Interviewer: What is the target?

Designer: It is a TonB-dependent receptor plug domain-containing protein from Runella, possibly just one domain of it. The site is a strand and the loop that follows it, where an 81-residue minibinder lays a strand of its own.

Interviewer: The target sequence is: MTHNLKLLIYSLMVFFLLSCYDKSVIVIDEKVSSELDFLSLNQDQIHSEHRFFREFIPAKYANLTKNSILIIETKAYHEKKQKSNLSLLKQKISEYEHSQDKLFIYNGIEVPSEKIKNLKNINFSDLEVLEILNRKNAQAIYGHKTQKENIIINTKNPVKDSILP

The starting binder is: MDFEELKNVPPDDVDLLIERFEELVEEGEDEYGASLWWSRTREDGKITATPAARYEEDGKTVDVTITWKDNRITVEVEVRN

The two are predicted to dock like this:
């Protein structure tokens, strides 16, 4: 009786631990998805696949799994993000025209103030990265600086004649 | 760990490259503490794949990045103490 109860408890503990270890997560177009959802994708529909194991799992997804995550973007979603990013860039340019409180970095080069409006001419399909950085807590240490919002832009085919000299 | 064997993968078979890379890292998990990630993108009908691993060897952390593009394999290694 007591012997059999110990075996049952140990079996339940092992089963529970195995359940926690073996979960792999699939994310399609920023939505947690099933393996069936993944298998139904045509390979021609896929723009990118990223698989991360253990410590490489992005912090954004670290609460979903400790084992692995497969992150997939479809071509349609990638294009939607590129268009959305161009719209956001145009918004940031408009904000700059009123307050001049931003730093624009185009392919690693700071954009002169008189050239910032030219960033509106970027084709969405060339827009690879749009990253917006601010530093909300660094001011407590330095006490005297308002950090400018940094708008970081990387493109496939830089248009140097129209953006930078 | 010996990533040079990946040069034996047929240059038109990126899926085999990723599979062989994962097998190499799995073999090294216990001895080297190896872990990995990989990416694959499809753009303009071309595939790029970037398997990468991190492991410990001789008290140093080793980061390996392999890039498969245009049927060429490039290996980058960064060693840190």
């Amino acid at each position: 009786m007591t012997h059999n109860l110990k075996l049952l408890i140990y079996s339940l503990m092992v089963f529970f631990l195995l359940s926690c270890y073996d979960k792999s997560v699939i994310v399609i177009d920023e939505k947690v998805s099933s393996e069936l959802d993944f298998l139904s994708l045509n390979q021609d529909q896929i723009h990118s696949e990223h698989r991360f194991f253990r410590e490489f799992i992005p912090a954004k997804y670290a609460n979903l799994t400790k084992n692995s995550i497969l992150i997939i973007e479809t071509k349609a979603y990638h294009e939607k993000k590129q268009k959305s990013n161009l719209s956001l860039l145009k918004q940031k340019i408009s904000e700059y025209e009123h307050s001049q409180d931003k730093l624009f970095i185009y392919n690693g080069i700071e954009v002169p103030s008189e050239k910032i409006k030219n960033l509106k001419n970027i084709n969405f399909s060339d827009l690879e990265v749009l990253e917006i950085l601010n530093r909300k807590n660094a001011q407590a240490i330095y006490g005297h600086k308002t950090q400018k919002e940094n708008i970081i832009i990387n493109t496939k085919n830089p248009v140097k004649d129209s953006i930078l000299p | 760990m010996d990533f040079e064997e990946l040069k034996n993968v047929p240059p038109d078979d990126v899926d085999l490259l990723i599979e062989r890379f994962e097998e190499l890292v799995e073999e090294g998990e216990d001895e080297y503490g190896a872990s990995l990630w990989w990416s694959r993108t499809r753009e303009d009908g071309k595939i790029t794949a970037t398997p990468a691993a991190r492991y410990e060897e001789d008290g140093k952390t080793v980061d390996v990045t392999i890039t498969w593009k245009d049927n060429r394999i490039t290996v980058e290694v960064e060693v840190r103490n």

How do they meet?

Designer: All structures and binding outcomes here are computed predictions, and none has been measured. Binder residues 36, 38, 40 and 42 form backbone hydrogen bonds with target F53, R51, E49 and H47, respectively. Binder W37 rests against target F52 and F56, and salt bridges flank the pairing.

Interviewer: We begin with G to D at position 33 and S to R at position 39. What do those residues touch?

Designer: Binder G33, in a loop, has no consistent contact, while S39, in the pairing strand, lies against target H50. Predicted affinity is much lower, and the variant has no reliable placement. Arginine may be too bulky beside H50, but the two swaps cannot be separated here.

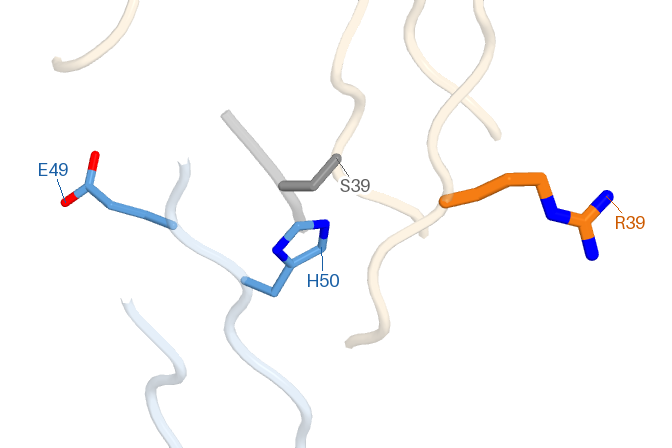
S39R near target E49 and H50, overlaid on the earlier pose, with the old side chain gray, the new one orange and target residues blue. The close-ups each come from a single predicted structure, whose polar contacts are dashed; the discussion ignores those that don't recur across predictions.

Interviewer: What about A to V at position 34?

Designer: This binder loop residue makes a backbone hydrogen bond to target R54. The calculation disfavors the swap and settles on no clear binding arrangement. A branched side chain may suit the loop less well than alanine.

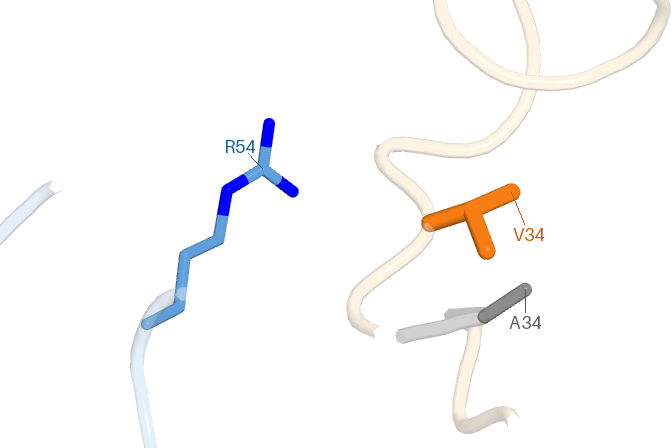
A34V beside target R54.

Interviewer: And E to D at position 22, with S to R at position 39?

Designer: Binder E22, in the second helix, grazes target F53, and S39 contacts target H50. The modelled interface deteriorates sharply, leaving no dependable pose. Arginine 39 is common to two poor variants, which casts suspicion on it, though the shorter acid could also matter.

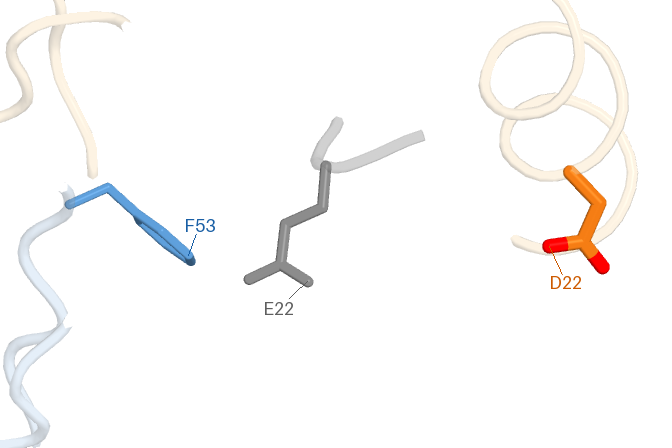
E22D near target F53, overlaid on the earlier pose.

Interviewer: What happens with R to G at position 42?

Designer: Binder R42 hydrogen-bonds to target Q43, pairs with the backbone of H47 and forms a salt bridge with E49. Predicted affinity falls steeply, and the binder's position becomes uncertain. Glycine removes the side-chain contacts and probably loosens this end of the strand.

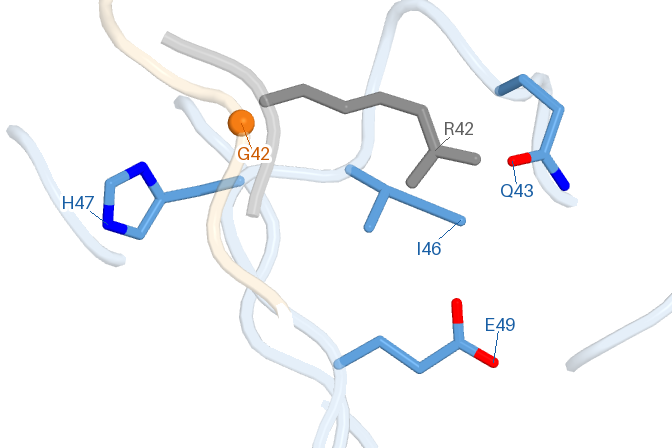
R42G with target Q43, I46, H47 and E49.

Interviewer: Suppose S to R at position 39 comes with T to E at position 41?

Designer: These binder residues share a face of the strand, against target H50 and S48 respectively. The pair is strongly disfavored by the calculation, with no convincing complex. That face may have little room for long, charged side chains, although neither swap appears alone.

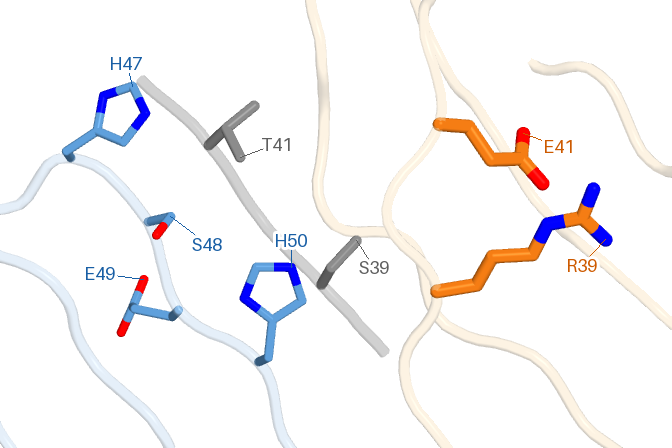
S39R and T41E near target H47, S48, E49 and H50, overlaid on the earlier pose.

Interviewer: How does T to I at position 41 fare?

Designer: Binder T41 sits against target S48. The modelled interface improves greatly, and this variant becomes the incumbent. I41 only brushes target H47 and S48, so contacts hardly explain the gain. Isoleucine keeps threonine's strand-friendly branching while replacing its hydroxyl with hydrocarbon, which may steady the pairing strand.

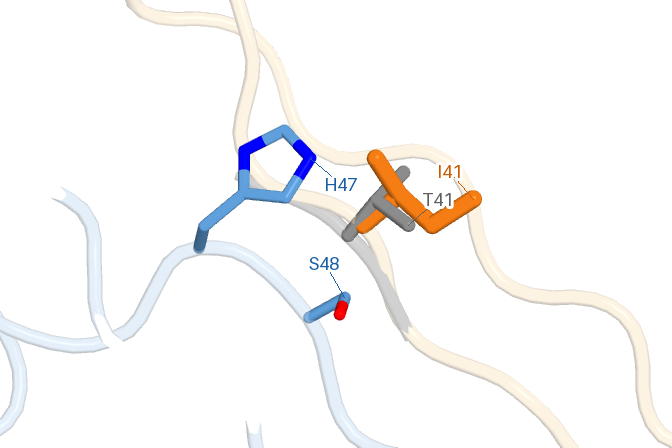
T41I beside target H47 and S48.

Interviewer: With I41 in place, what does E to D at position 22 do alone?

Designer: In the incumbent, binder E22 lightly touches target R51 and F53. Predicted affinity is far lower. D22 keeps no consistent contact, suggesting that an acid shorter by one carbon cannot reach from the helix to the target.

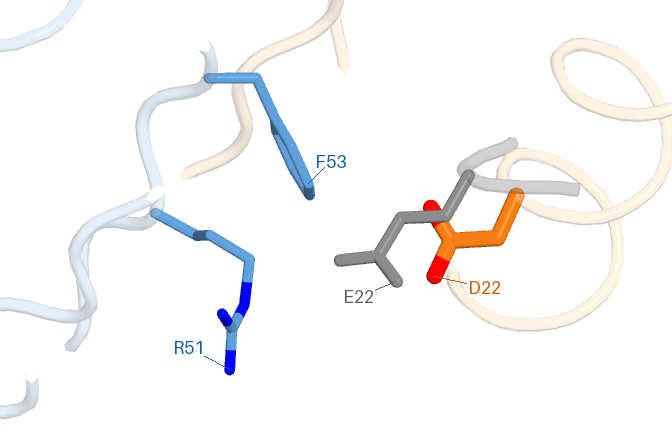
E22D with target R51 and F53.

Interviewer: And A to V at position 34 on this background?

Designer: Here binder A34 just skims target R54. The calculation disfavors valine heavily. V34 makes a backbone hydrogen bond to target R54, but neighboring binder S35 loses its bond to the backbone of target F53. The extra bulk may shift the loop where it enters the strand.

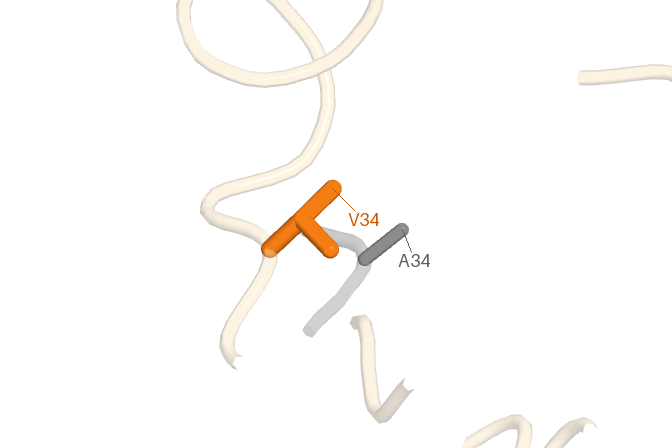
A34V, with no target residue close enough to be drawn.

Interviewer: What of G to D at position 33 together with L to G at position 36?

Designer: Binder G33 has no stable contact, while L36 both pairs with the backbone of target F53 and leans on that residue. Predicted affinity is higher, so both swaps join I41 in the incumbent.

D33 still has no regular partner, and G36 keeps the backbone bond. Binder E22 now lies against target F53, and binder W38 reaches target L70. Removing leucine may let the surfaces settle closer, but neither swap can take the credit alone.

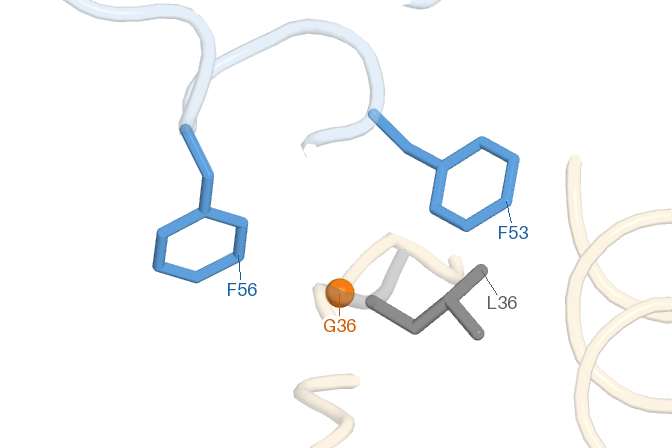
L36G with target F53 and F56.

Interviewer: How about A to Q at position 34 and D to E at position 44?

Designer: Both are in binder loops. A34 makes its backbone bond to target R54, and D44 forms a salt bridge with target K156. The modelled interface deteriorates badly, with no trustworthy pose. Like valine, glutamine may be too large at 34, though lengthening the acid at 44 could contribute.

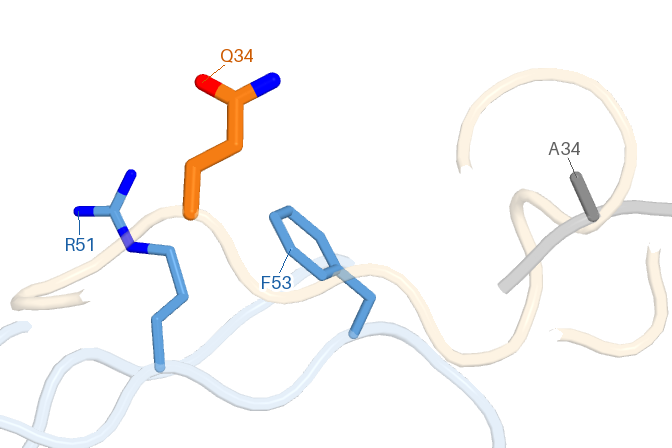
A34Q near target R51 and F53, overlaid on the earlier pose.

Interviewer: Take S to A at position 35 with G to W at position 36.

Designer: Binder S35 hydrogen-bonds to the backbone of target F53 and contacts F56, while G36 pairs with F53. Predicted affinity drops a long way, and no clear placement emerges. Alanine lacks serine's hydroxyl, and tryptophan may crowd the space where binder E22 meets target F53. Either could be responsible.

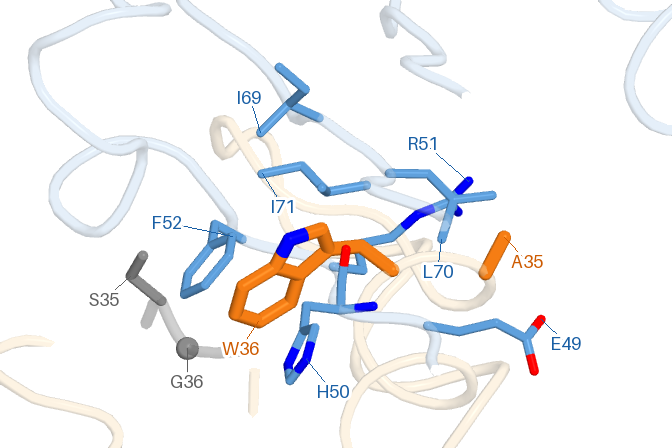
S35A and G36W near target E49 to F52 and I69 to I71, overlaid on the earlier pose.

Interviewer: What comes of E to N at position 29 and E to D at position 43?

Designer: Binder E29, in the second helix, contacts target R54 and forms a salt bridge with it. Binder E43 lies against target H47 and bridges to K156, close to the like-charged E128. Predicted affinity is essentially unchanged, and the incumbent stays.

N29 hydrogen-bonds to target R54, and D43 keeps the bridge to K156. Binder V25 gains contact with target F53, while binder D44 loses its own bridge to K156. The gains and losses may roughly cancel.

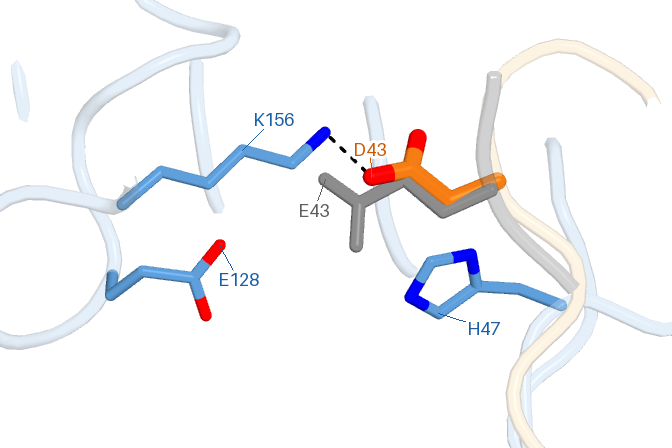
E43D with target H47, E128 and K156.

Interviewer: And E to D at position 29 with R to E at position 40?

Designer: Binder E29 bridges to target R54. Binder R40 has both a backbone bond and a salt bridge with target E49. This variant is strongly disfavored by the calculation and cannot be placed with confidence. Setting an acid against target E49 is the likelier cause, although the shorter D29 is not cleared.

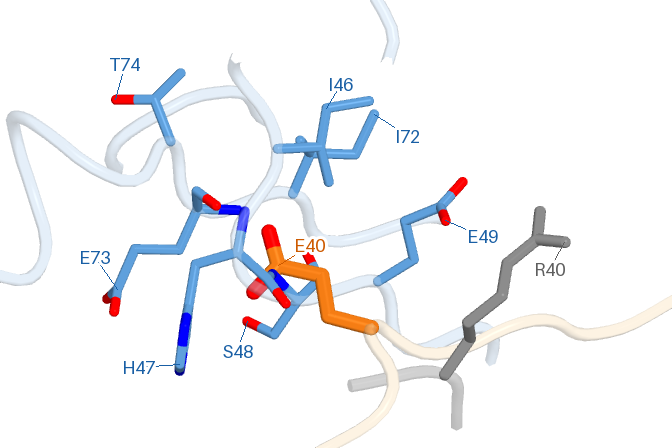
R40E near target I46 to E49 and I72 to T74, overlaid on the earlier pose.

Interviewer: What does R to V at position 42 do?

Designer: In the incumbent, binder R42 touches target I46 as well as bonding with Q43, H47 and E49. Predicted affinity is much lower, without a dependable pose. Valine suits strands yet fares poorly, as glycine does, so arginine's reach, charge and hydrogen bonding probably matter more than strand preference.

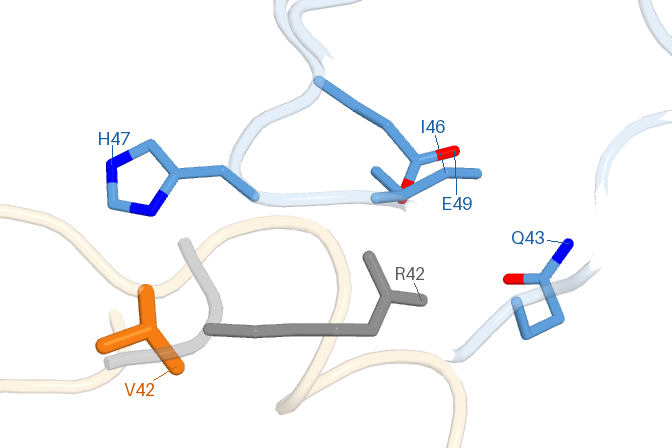
R42V with target Q43, I46, H47 and E49, overlaid on the earlier pose.

Interviewer: How about E to R at position 22?

Designer: Binder E22 now forms a salt bridge with target R51 and rests on F53. The modelled interface deteriorates greatly. R22 holds no lasting contact, binder E29 loses its packing and bridge with target R54, and binder W38 no longer lies against target E49. Repulsion from target R51 may displace the helix. Together with the aspartate result, this suggests that both charge and length count.

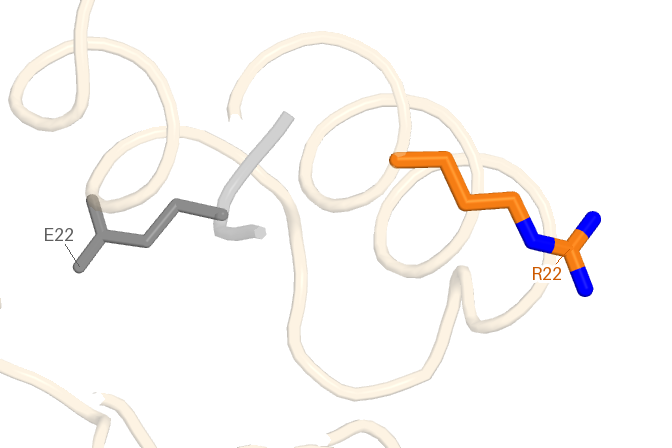
E22R, with the old binder overlaid on the new pose and no target residue close enough to be drawn.

Interviewer: And G to R at position 36 with I to M at position 41?

Designer: Binder G36 pairs with target F53, and I41 lightly touches target H47 and S48. The calculation disfavors the combination by a wide margin and finds no reliable arrangement. Arginine may crowd F53, and methionine lacks isoleucine's branching, but their effects cannot be told apart.

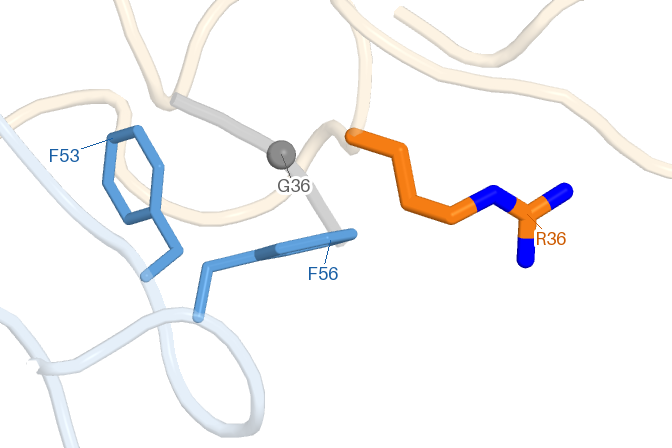
G36R near target F53 and F56, overlaid on the earlier pose.

Interviewer: Which design comes out best overall?

Designer: The one carrying G to D at position 33, L to G at position 36 and T to I at position 41. Its predicted affinity is far higher than the starting binder's, and its interface is modelled with confidence.

Its sequence is: MDFEELKNVPPDDVDLLIERFEELVEEGEDEYDASGWWSRIREDGKITATPAARYEEDGKTVDVTITWKDNRITVEVEVRN

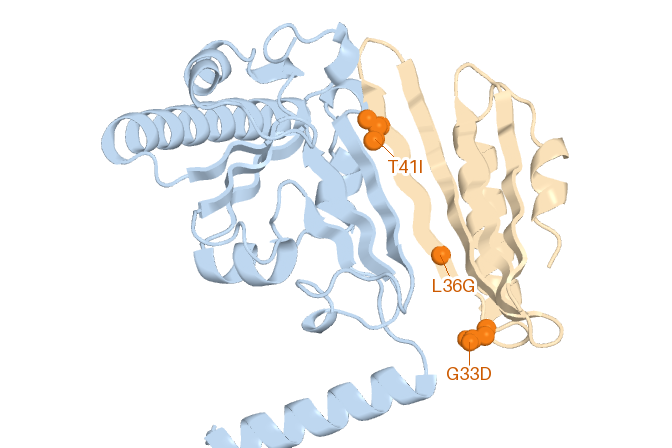
The whole final complex, with the target pale blue, the binder pale orange and side chains that differ from the start shown as orange spheres.

Interviewer: So what does this target want from a binder?

Designer: The predictions favor a strand paired with target H47 to F53. On the binder, they favor arginine at 42, with R40 also bridging to target E49, and a glutamate at 22 that reaches target R51. Branched, nonpolar isoleucine is preferred at 41. Small residues suit 34 and 36, though glycine's advantage at 36 is seen only alongside D33.

Binder W37 and W38 supply aromatic packing, W37 against target F52 and F56 and W38 against E49, R51 and L70, but neither is varied. Binder E29 and E43 meet target R54 and K156 and tolerate shorter polar replacements, at least as the asparagine and aspartate pair.

The calculations argue against removing arginine 42, shortening or reversing the charge of glutamate 22, and enlarging alanine 34. On the weaker evidence of combined swaps, they also discourage very bulky residues at 36, arginine at 39 and an acid at 40 facing target E49.